# Nanobody mutants against a plasmid stabilization system protein

Target, plasmid stabilization system protein from Methanobacteriaceae: MINMELEFKHSALKQLKSYKKKNPIAYKIIREQLGEVVKNPEDIRYKKVKRYPKYKRARKGNYRICFKVVDNCIYIGRIENRSKAYN

Starting nanobody binder, numbered sequentially along the chain: DVQLVESGGGLVQPGGSLRLSCAASGRTSSIGAMGWFRQAPGKEREFIGAIRLSLDIIYYALSEKGRFTISRDNSKNTLYLQMNSLRPEDTAVYYCAASTVDYSIRRKDFAYWGQGTLVTVSS

All structures and binding effects here were computed, not measured, and experiments might show otherwise.

## p.Ser104Ala

Ser104, in the binder's CDR3 loop, rested against target Glu7. Removing its hydroxyl by a change to alanine was predicted to be harmful. The mutant could not be placed reliably on the target, leaving the cause unclear, and the starting design remained the parent sequence.

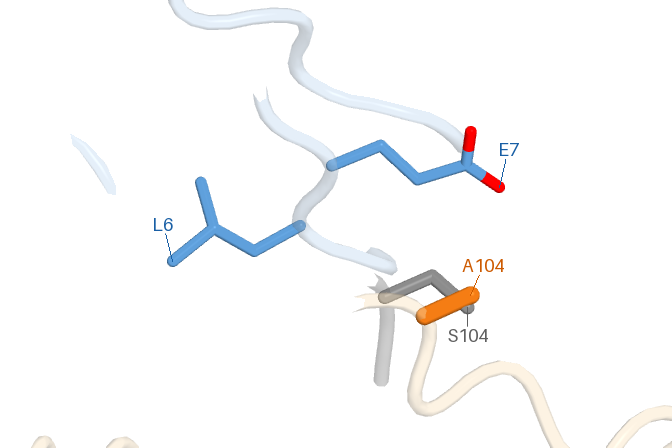
The p.Ser104Ala change, with the old side chain in gray, the new one in orange, and target Leu6 and Glu7 in blue. The close-ups each come from a single predicted structure, whose polar contacts are dashed; the discussion ignores those that don't recur across predictions.

## p.Ser104Thr

The same binder serine beside target Glu7 became threonine, which keeps a hydroxyl and adds a methyl group. Predicted binding was reduced. No dependable complex emerged, but a hydroxyl alone was apparently not enough to stand in for serine.

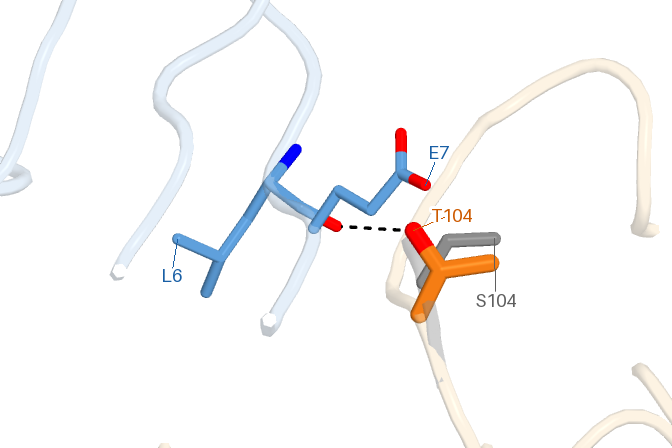
The p.Ser104Thr change beside target Leu6 and Glu7.

## p.Leu55Tyr

Binder Leu55, in CDR2, lay against target Leu16, Lys17 and Tyr27, with a backbone hydrogen bond to Tyr27. With tyrosine here, the nanobody was less likely to bind, by the model. Its placement was uncertain; the broad, hydroxyl-tipped ring may have fitted this patch less well than leucine.

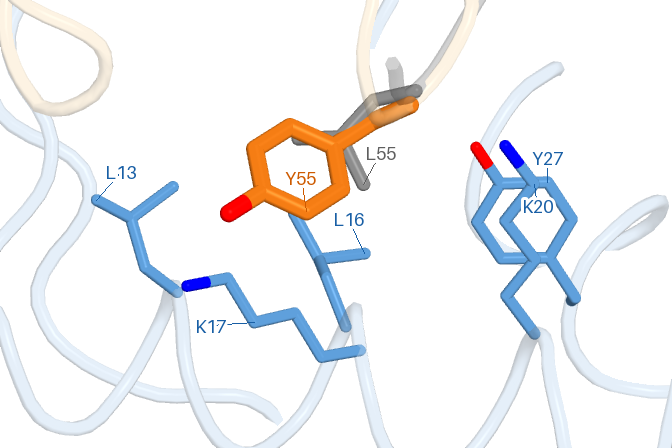
The p.Leu55Tyr change among target Leu13, Leu16, Lys17, Lys20 and Tyr27.

## p.Leu55Lys

Lysine replaced binder Leu55 in its niche by target Leu16, Lys17 and Tyr27. This was predicted to be harmful, and leucine stayed. Although no trustworthy structure resulted, a positive charge would plausibly be unwelcome on a hydrophobic patch bordered by the target's own lysines.

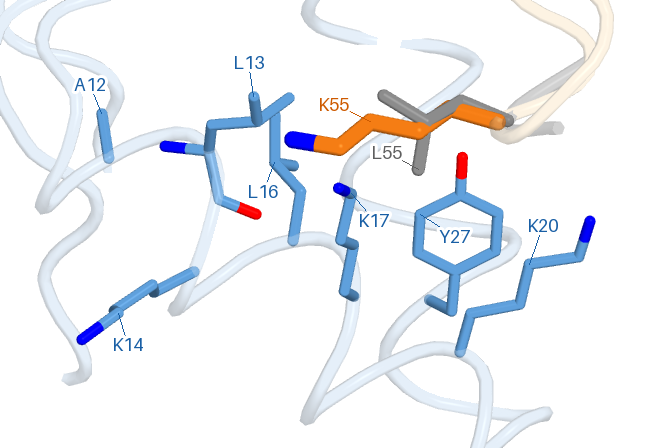
The p.Leu55Lys mutant laid onto the parent's pose, near target Leu13, Leu16, Lys17, Lys20 and Tyr27.

## p.Ile57Phe

Binder Ile57, a CDR2 residue touching target Phe8 and Leu34, became phenylalanine. Predicted binding was greatly improved, and this mutant became the parent sequence.

The ring reached target Leu6 on a strand and Arg31, Leu34, Gly35 and Val38 on a helix. It probably filled the space between them better, helped by the room that glycine leaves on a helix face. Elsewhere, binder Leu55 traded packing on target Tyr27 for Phe8 and Leu13, binder Asp102 met target Leu13, and binder Ser54 lost its backbone hydrogen bond to target Lys20.

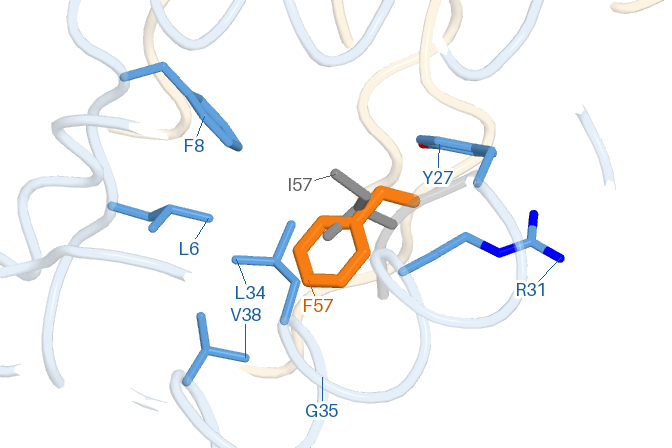
The p.Ile57Phe change with target Leu6, Phe8, Arg31, Leu34, Gly35 and Val38.

## p.Ser54Gln + p.Asp56Trp

Binder Ser54 touched target Lys17, while binder Asp56 held target Arg31 through a salt bridge and a backbone hydrogen bond. Changing them to glutamine and tryptophan was predicted to be very harmful.

Gln54 hydrogen-bonded to target Lys17, and Trp56 leaned on target Lys20, keeping the backbone bond but not the salt bridge. Binder Leu55 shifted from target Phe8 to Tyr27, while binder Arg52 met Phe8 and approached the like-charged target Lys17. Repulsion and rearranged packing may have contributed, though neither change could be blamed alone.

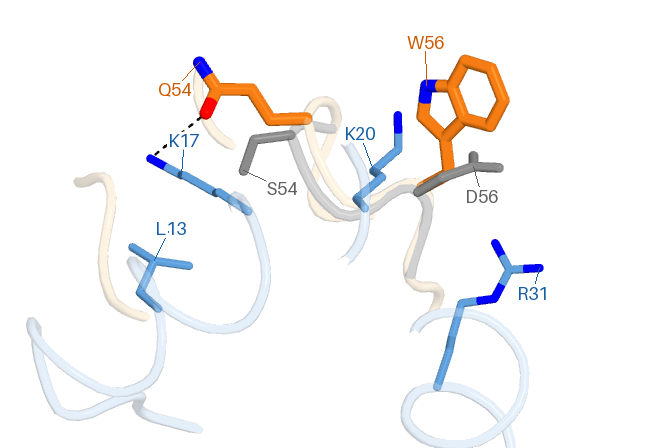
The p.Ser54Gln + p.Asp56Trp changes with target Leu13, Lys17, Lys20 and Arg31.

## p.Ser104Met

Binder Ser104, now only grazing target Leu6 and Glu7, became methionine. By the model, the mutant was less likely to bind. Met104 packed against target Glu7 and binder Arg52 against target Phe8, but binder Tyr59, Tyr103 and Ile105 lost their packing on target Glu5, Glu7 and Leu6, respectively. The long side chain seemed to gain contact at its neighbours' expense.

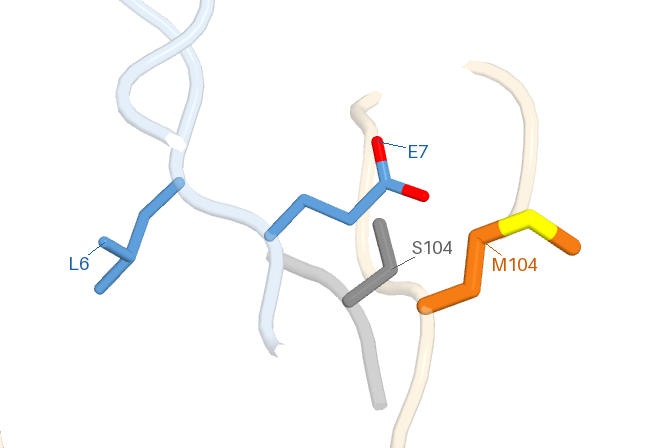
The p.Ser104Met change next to target Leu6 and Glu7.

## p.Asp56Arg + p.Phe57Ile

Binder Asp56, paired with target Arg31, became arginine, and binder Phe57, spanning target Leu6 and the helix around Gly35, reverted to isoleucine. Predicted binding was sharply reduced. No reliable arrangement was found. Giving up the ring probably undid its earlier benefit, and the new arginine may have repelled target Arg31.

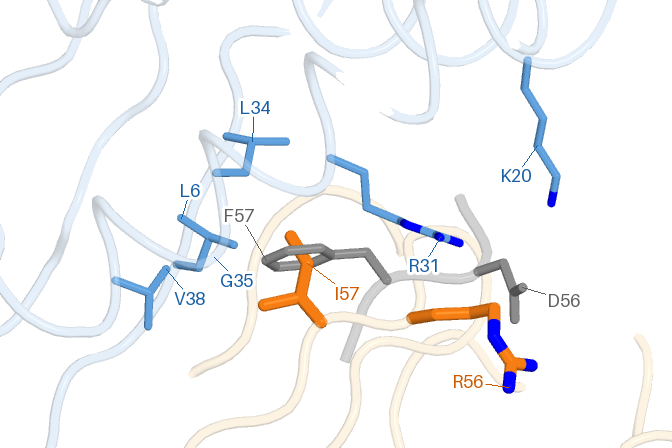
The p.Asp56Arg + p.Phe57Ile changes with target Leu6, Lys20, Arg31, Leu34, Gly35 and Val38.

## p.Ser104Ala + p.Ala111Val

In CDR3, alanine replaced Ser104, which brushed target Leu6 and Glu7, and valine replaced Ala111, which had no stable target contact. The pair was predicted to be helpful and entered the parent sequence.

Ala104 settled against target Glu7, while Val111 made no lasting contact. Binder Tyr59 lost its packing on target Glu5, as did binder Asp102 on target Leu13. These contacts did not explain the gain. Since alanine alone had been unfavorable in the starting design, either Val111 or the Phe57 background may have made the difference.

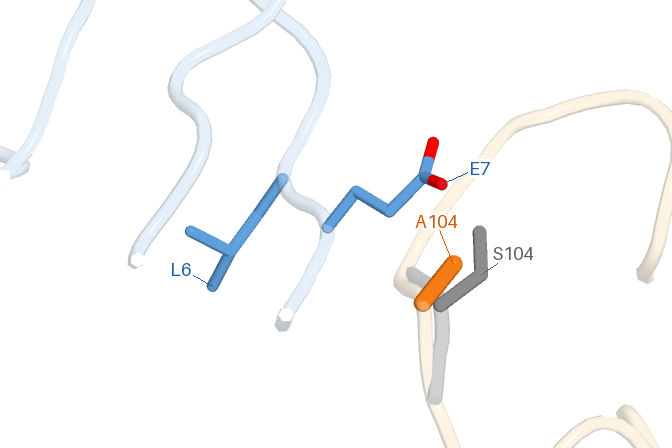
The p.Ser104Ala change alongside target Leu6 and Glu7.

## p.Asp102Trp + p.Tyr103Arg

Binder Asp102 formed a salt bridge with target Lys17; binder Tyr103 lay on target Glu7 and hydrogen-bonded backbone to backbone with Phe8. With tryptophan and arginine in their places, the nanobody was far less likely to bind, by the model.

Trp102 only skimmed target Leu13, while Arg103 kept the backbone bond and met target His10. Binder Leu62 gained contacts with target Asn3 and Lys39, and binder Tyr59 stopped packing on target Met4. Losing the salt bridge, the tyrosine's packing or both was the likely cost.

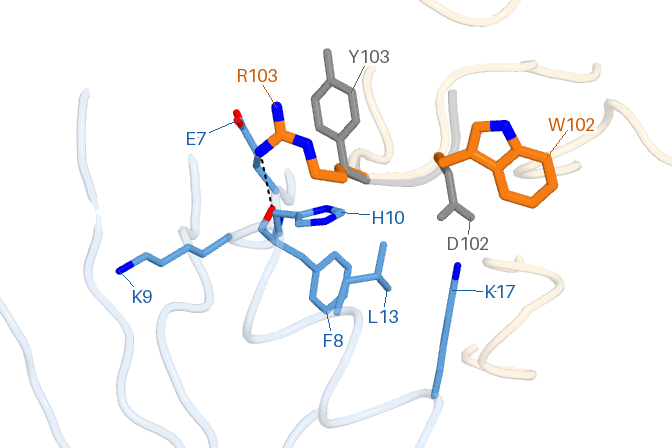
The p.Asp102Trp + p.Tyr103Arg changes with target Glu7, Phe8, His10, Leu13 and Lys17.

## p.Arg52Leu

Binder Arg52, in CDR2, had no persistent target contact and was changed to leucine. Predicted binding was improved, making this the new parent sequence. Leu52 packed against target Phe8, and the binder's framework residue Leu62 reached target Met4 and Lys39. A compact hydrophobic side chain probably suited the aromatic ring better, and removing a positive charge near target Lys17 may also have helped.

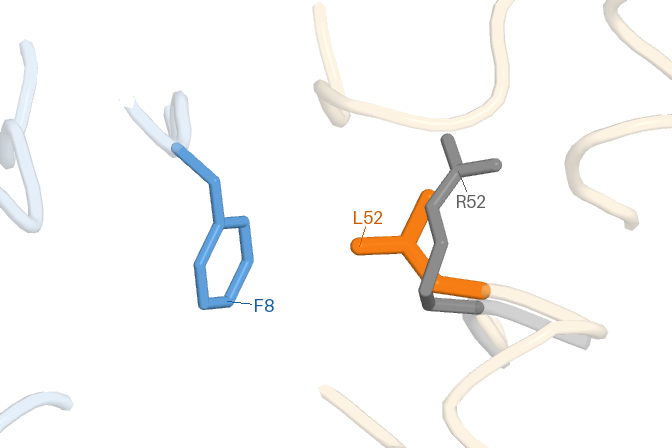
The p.Arg52Leu change beside target Phe8.

## p.Leu55Gln + p.Phe57Lys

Binder Leu55, nestled among target Phe8, Leu13, Leu16 and Lys17, became glutamine. Binder Phe57, between target Leu6 and the helix around Gly35, became lysine. The combination was predicted to be severely harmful. It gave no convincing complex, plausibly because polar groups would have to shed water to occupy these largely hydrophobic sites.

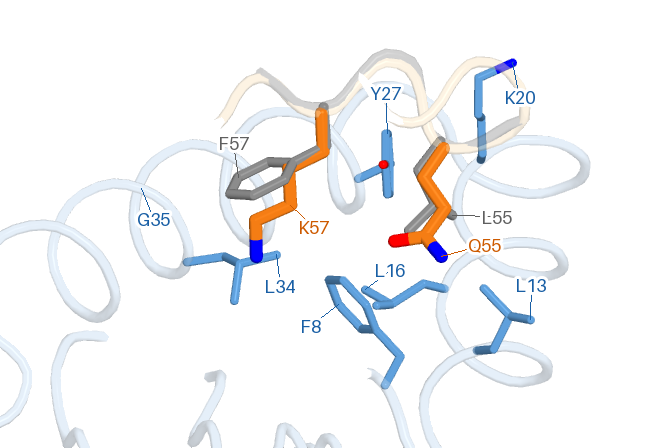
The p.Leu55Gln + p.Phe57Lys mutant laid onto the parent's pose, with target Phe8, Leu13, Leu16, Tyr27, Leu34 and Gly35.

## p.Arg107Glu

Binder Arg107, in CDR3, made a backbone hydrogen bond to target Glu5. Reversing its charge with glutamate was predicted to be harmless, with no clear gain, so the parent sequence stayed. The bond survived, as it did not need the arginine side chain. Glu107 also touched target Met1 and Ile2 and hydrogen-bonded to the Ile2 backbone, gains perhaps offset by binder Tyr59 losing its packing on target Met4.

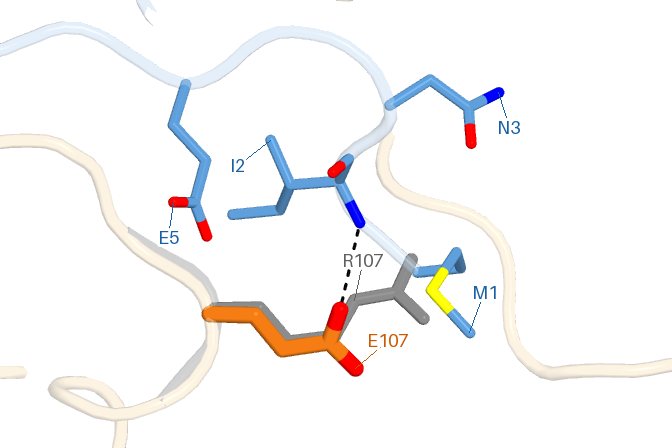
The p.Arg107Glu change with target Met1, Ile2, Asn3 and Glu5.

## p.Asp56Ser

Serine replaced binder Asp56, the salt-bridge partner of target Arg31. Predicted binding was essentially unchanged, and the parent sequence kept aspartate. Ser56 retained the backbone hydrogen bond to Arg31, while the salt bridge disappeared, as did the contact between binder Leu62 and target Lys39. The charge pair therefore seemed dispensable, as salt bridges exposed to water often are.

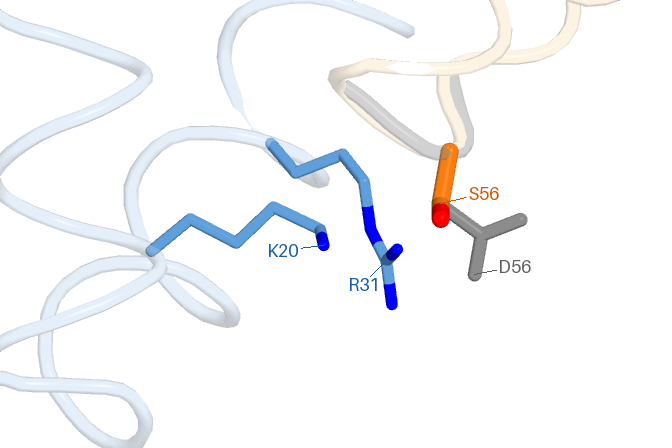
The p.Asp56Ser change near target Lys20 and Arg31.

## p.Leu55Phe + p.Arg106Gly

Binder Leu55, against target Phe8, Leu13, Leu16 and Lys17, became phenylalanine. Binder Arg106, which lay along target Glu5 and formed a salt bridge with Glu7, became glycine. By the model, this mutant was much less likely to bind.

Phe55 exchanged packing on target Phe8 for Tyr27, and new backbone hydrogen bonds linked CDR2 to target Lys20 and Arg31. Gly106 held no steady contact. The binder also lost the Asp56 salt bridge, Tyr103's packing on target Glu7 and Arg107's bond to target Glu5. Glycine may have loosened CDR3, but its effect could not be separated from that of the larger ring.

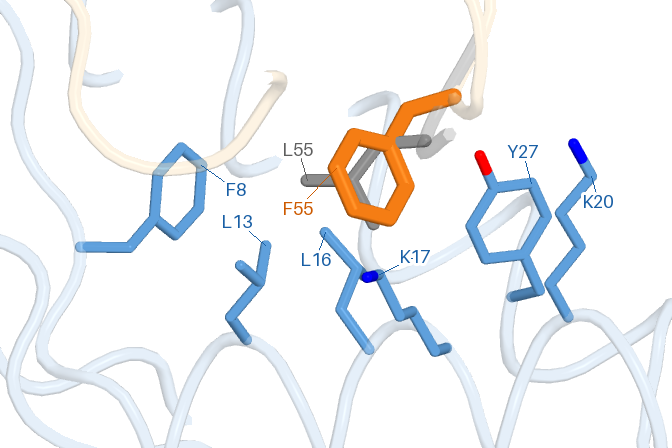
The p.Leu55Phe change among target Phe8, Leu13, Leu16, Lys17, Lys20 and Tyr27.

## p.Ile105Trp

Binder Ile105 engaged target Leu6 through both packing and a hydrogen bond between backbones. With tryptophan here, predicted binding was reduced. Trp105 kept the bond but lost the packing, and binder Tyr59 and Leu62 no longer packed on target Met4. The indole was probably too bulky to sit where isoleucine had.

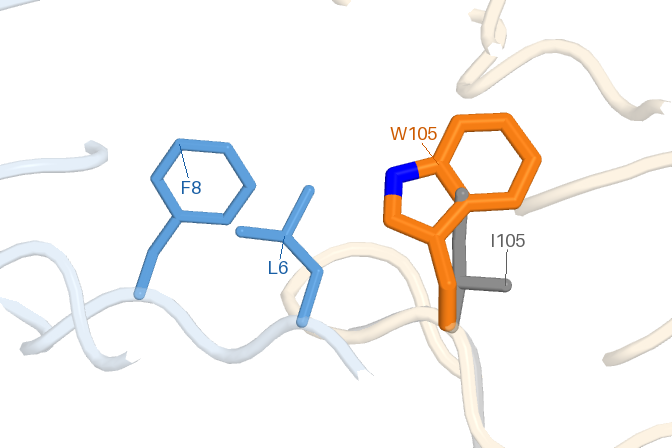
The p.Ile105Trp change beside target Leu6 and Phe8.

## p.Ile105Arg + p.Arg107Ile

Binder Ile105, paired with target Leu6, became arginine, and binder Arg107, bonded through its backbone to target Glu5, became isoleucine. These changes were predicted to be strongly harmful.

Arg105 made only glancing contact with target Glu5, Leu6 and Glu7, and Ile107 had no steady partner. Binder Tyr103 lost its backbone bond to target Phe8 and binder Tyr59 let go of target Met4, although binder Leu55 gained packing on target Tyr27. CDR3 appeared to have peeled off the target strand. Position 107 had tolerated glutamate, so suspicion fell on Arg105, but it was not tested alone.

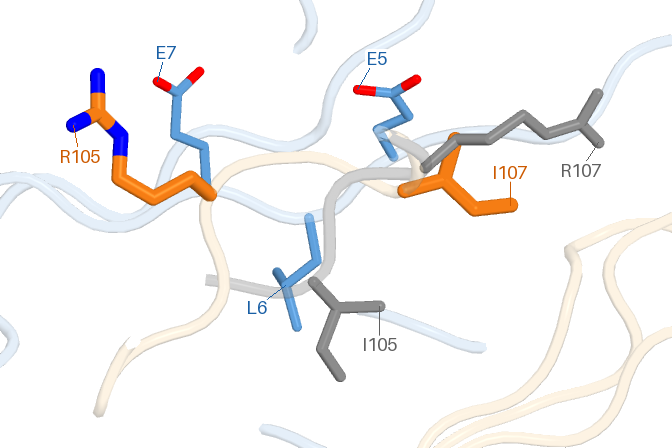
The p.Ile105Arg + p.Arg107Ile changes with target Glu5, Leu6 and Glu7, the parent binder laid onto the mutant's pose.

## p.Arg52Leu + p.Ile57Phe + p.Ser104Ala + p.Ala111Val

The best design overall carried these four changes. Its interface was modelled with confidence, and its predicted binding was greatly improved over the start.

Final sequence: DVQLVESGGGLVQPGGSLRLSCAASGRTSSIGAMGWFRQAPGKEREFIGAILLSLDFIYYALSEKGRFTISRDNSKNTLYLQMNSLRPEDTAVYYCAASTVDYAIRRKDFVYWGQGTLVTVSS

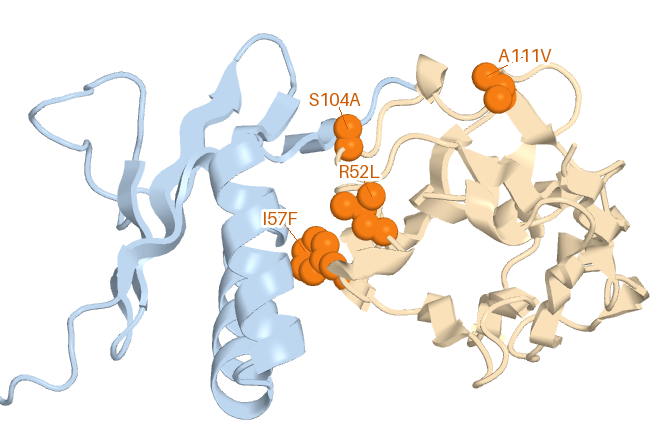
The whole final complex, with the target in pale blue, the binder in pale orange, and side chains that differ from the start as orange spheres.

## What the target wanted from a binder

The predictions favored well-fitted hydrophobic side chains in CDR2. Binder Phe57, between target Leu6 and the helix around Gly35, gave the largest gain. Leucine was preferred at binder position 52, against target Phe8, and at 55, against target Phe8, Leu13, Leu16 and Lys17. Binder Tyr59 and Leu62 extended the interface over target Met4.

They also favored a CDR3 hydrogen-bonded through its backbone to the target strand from Glu5 to Phe8, with binder Tyr103, a small residue at 104 and the aliphatic Ile105. Binder Asp102 and Arg106 complemented the charges of target Lys17 and Glu7, though each was only changed alongside another residue. Serine at binder position 56 and glutamate at 107 were tolerated.

The predictions argued against polar or aromatic replacements for binder Leu55, losing the ring at 57, and extra bulk at 104 or 105. New contacts generally failed to pay when they came with the loss of packing or backbone bonds along the target strand.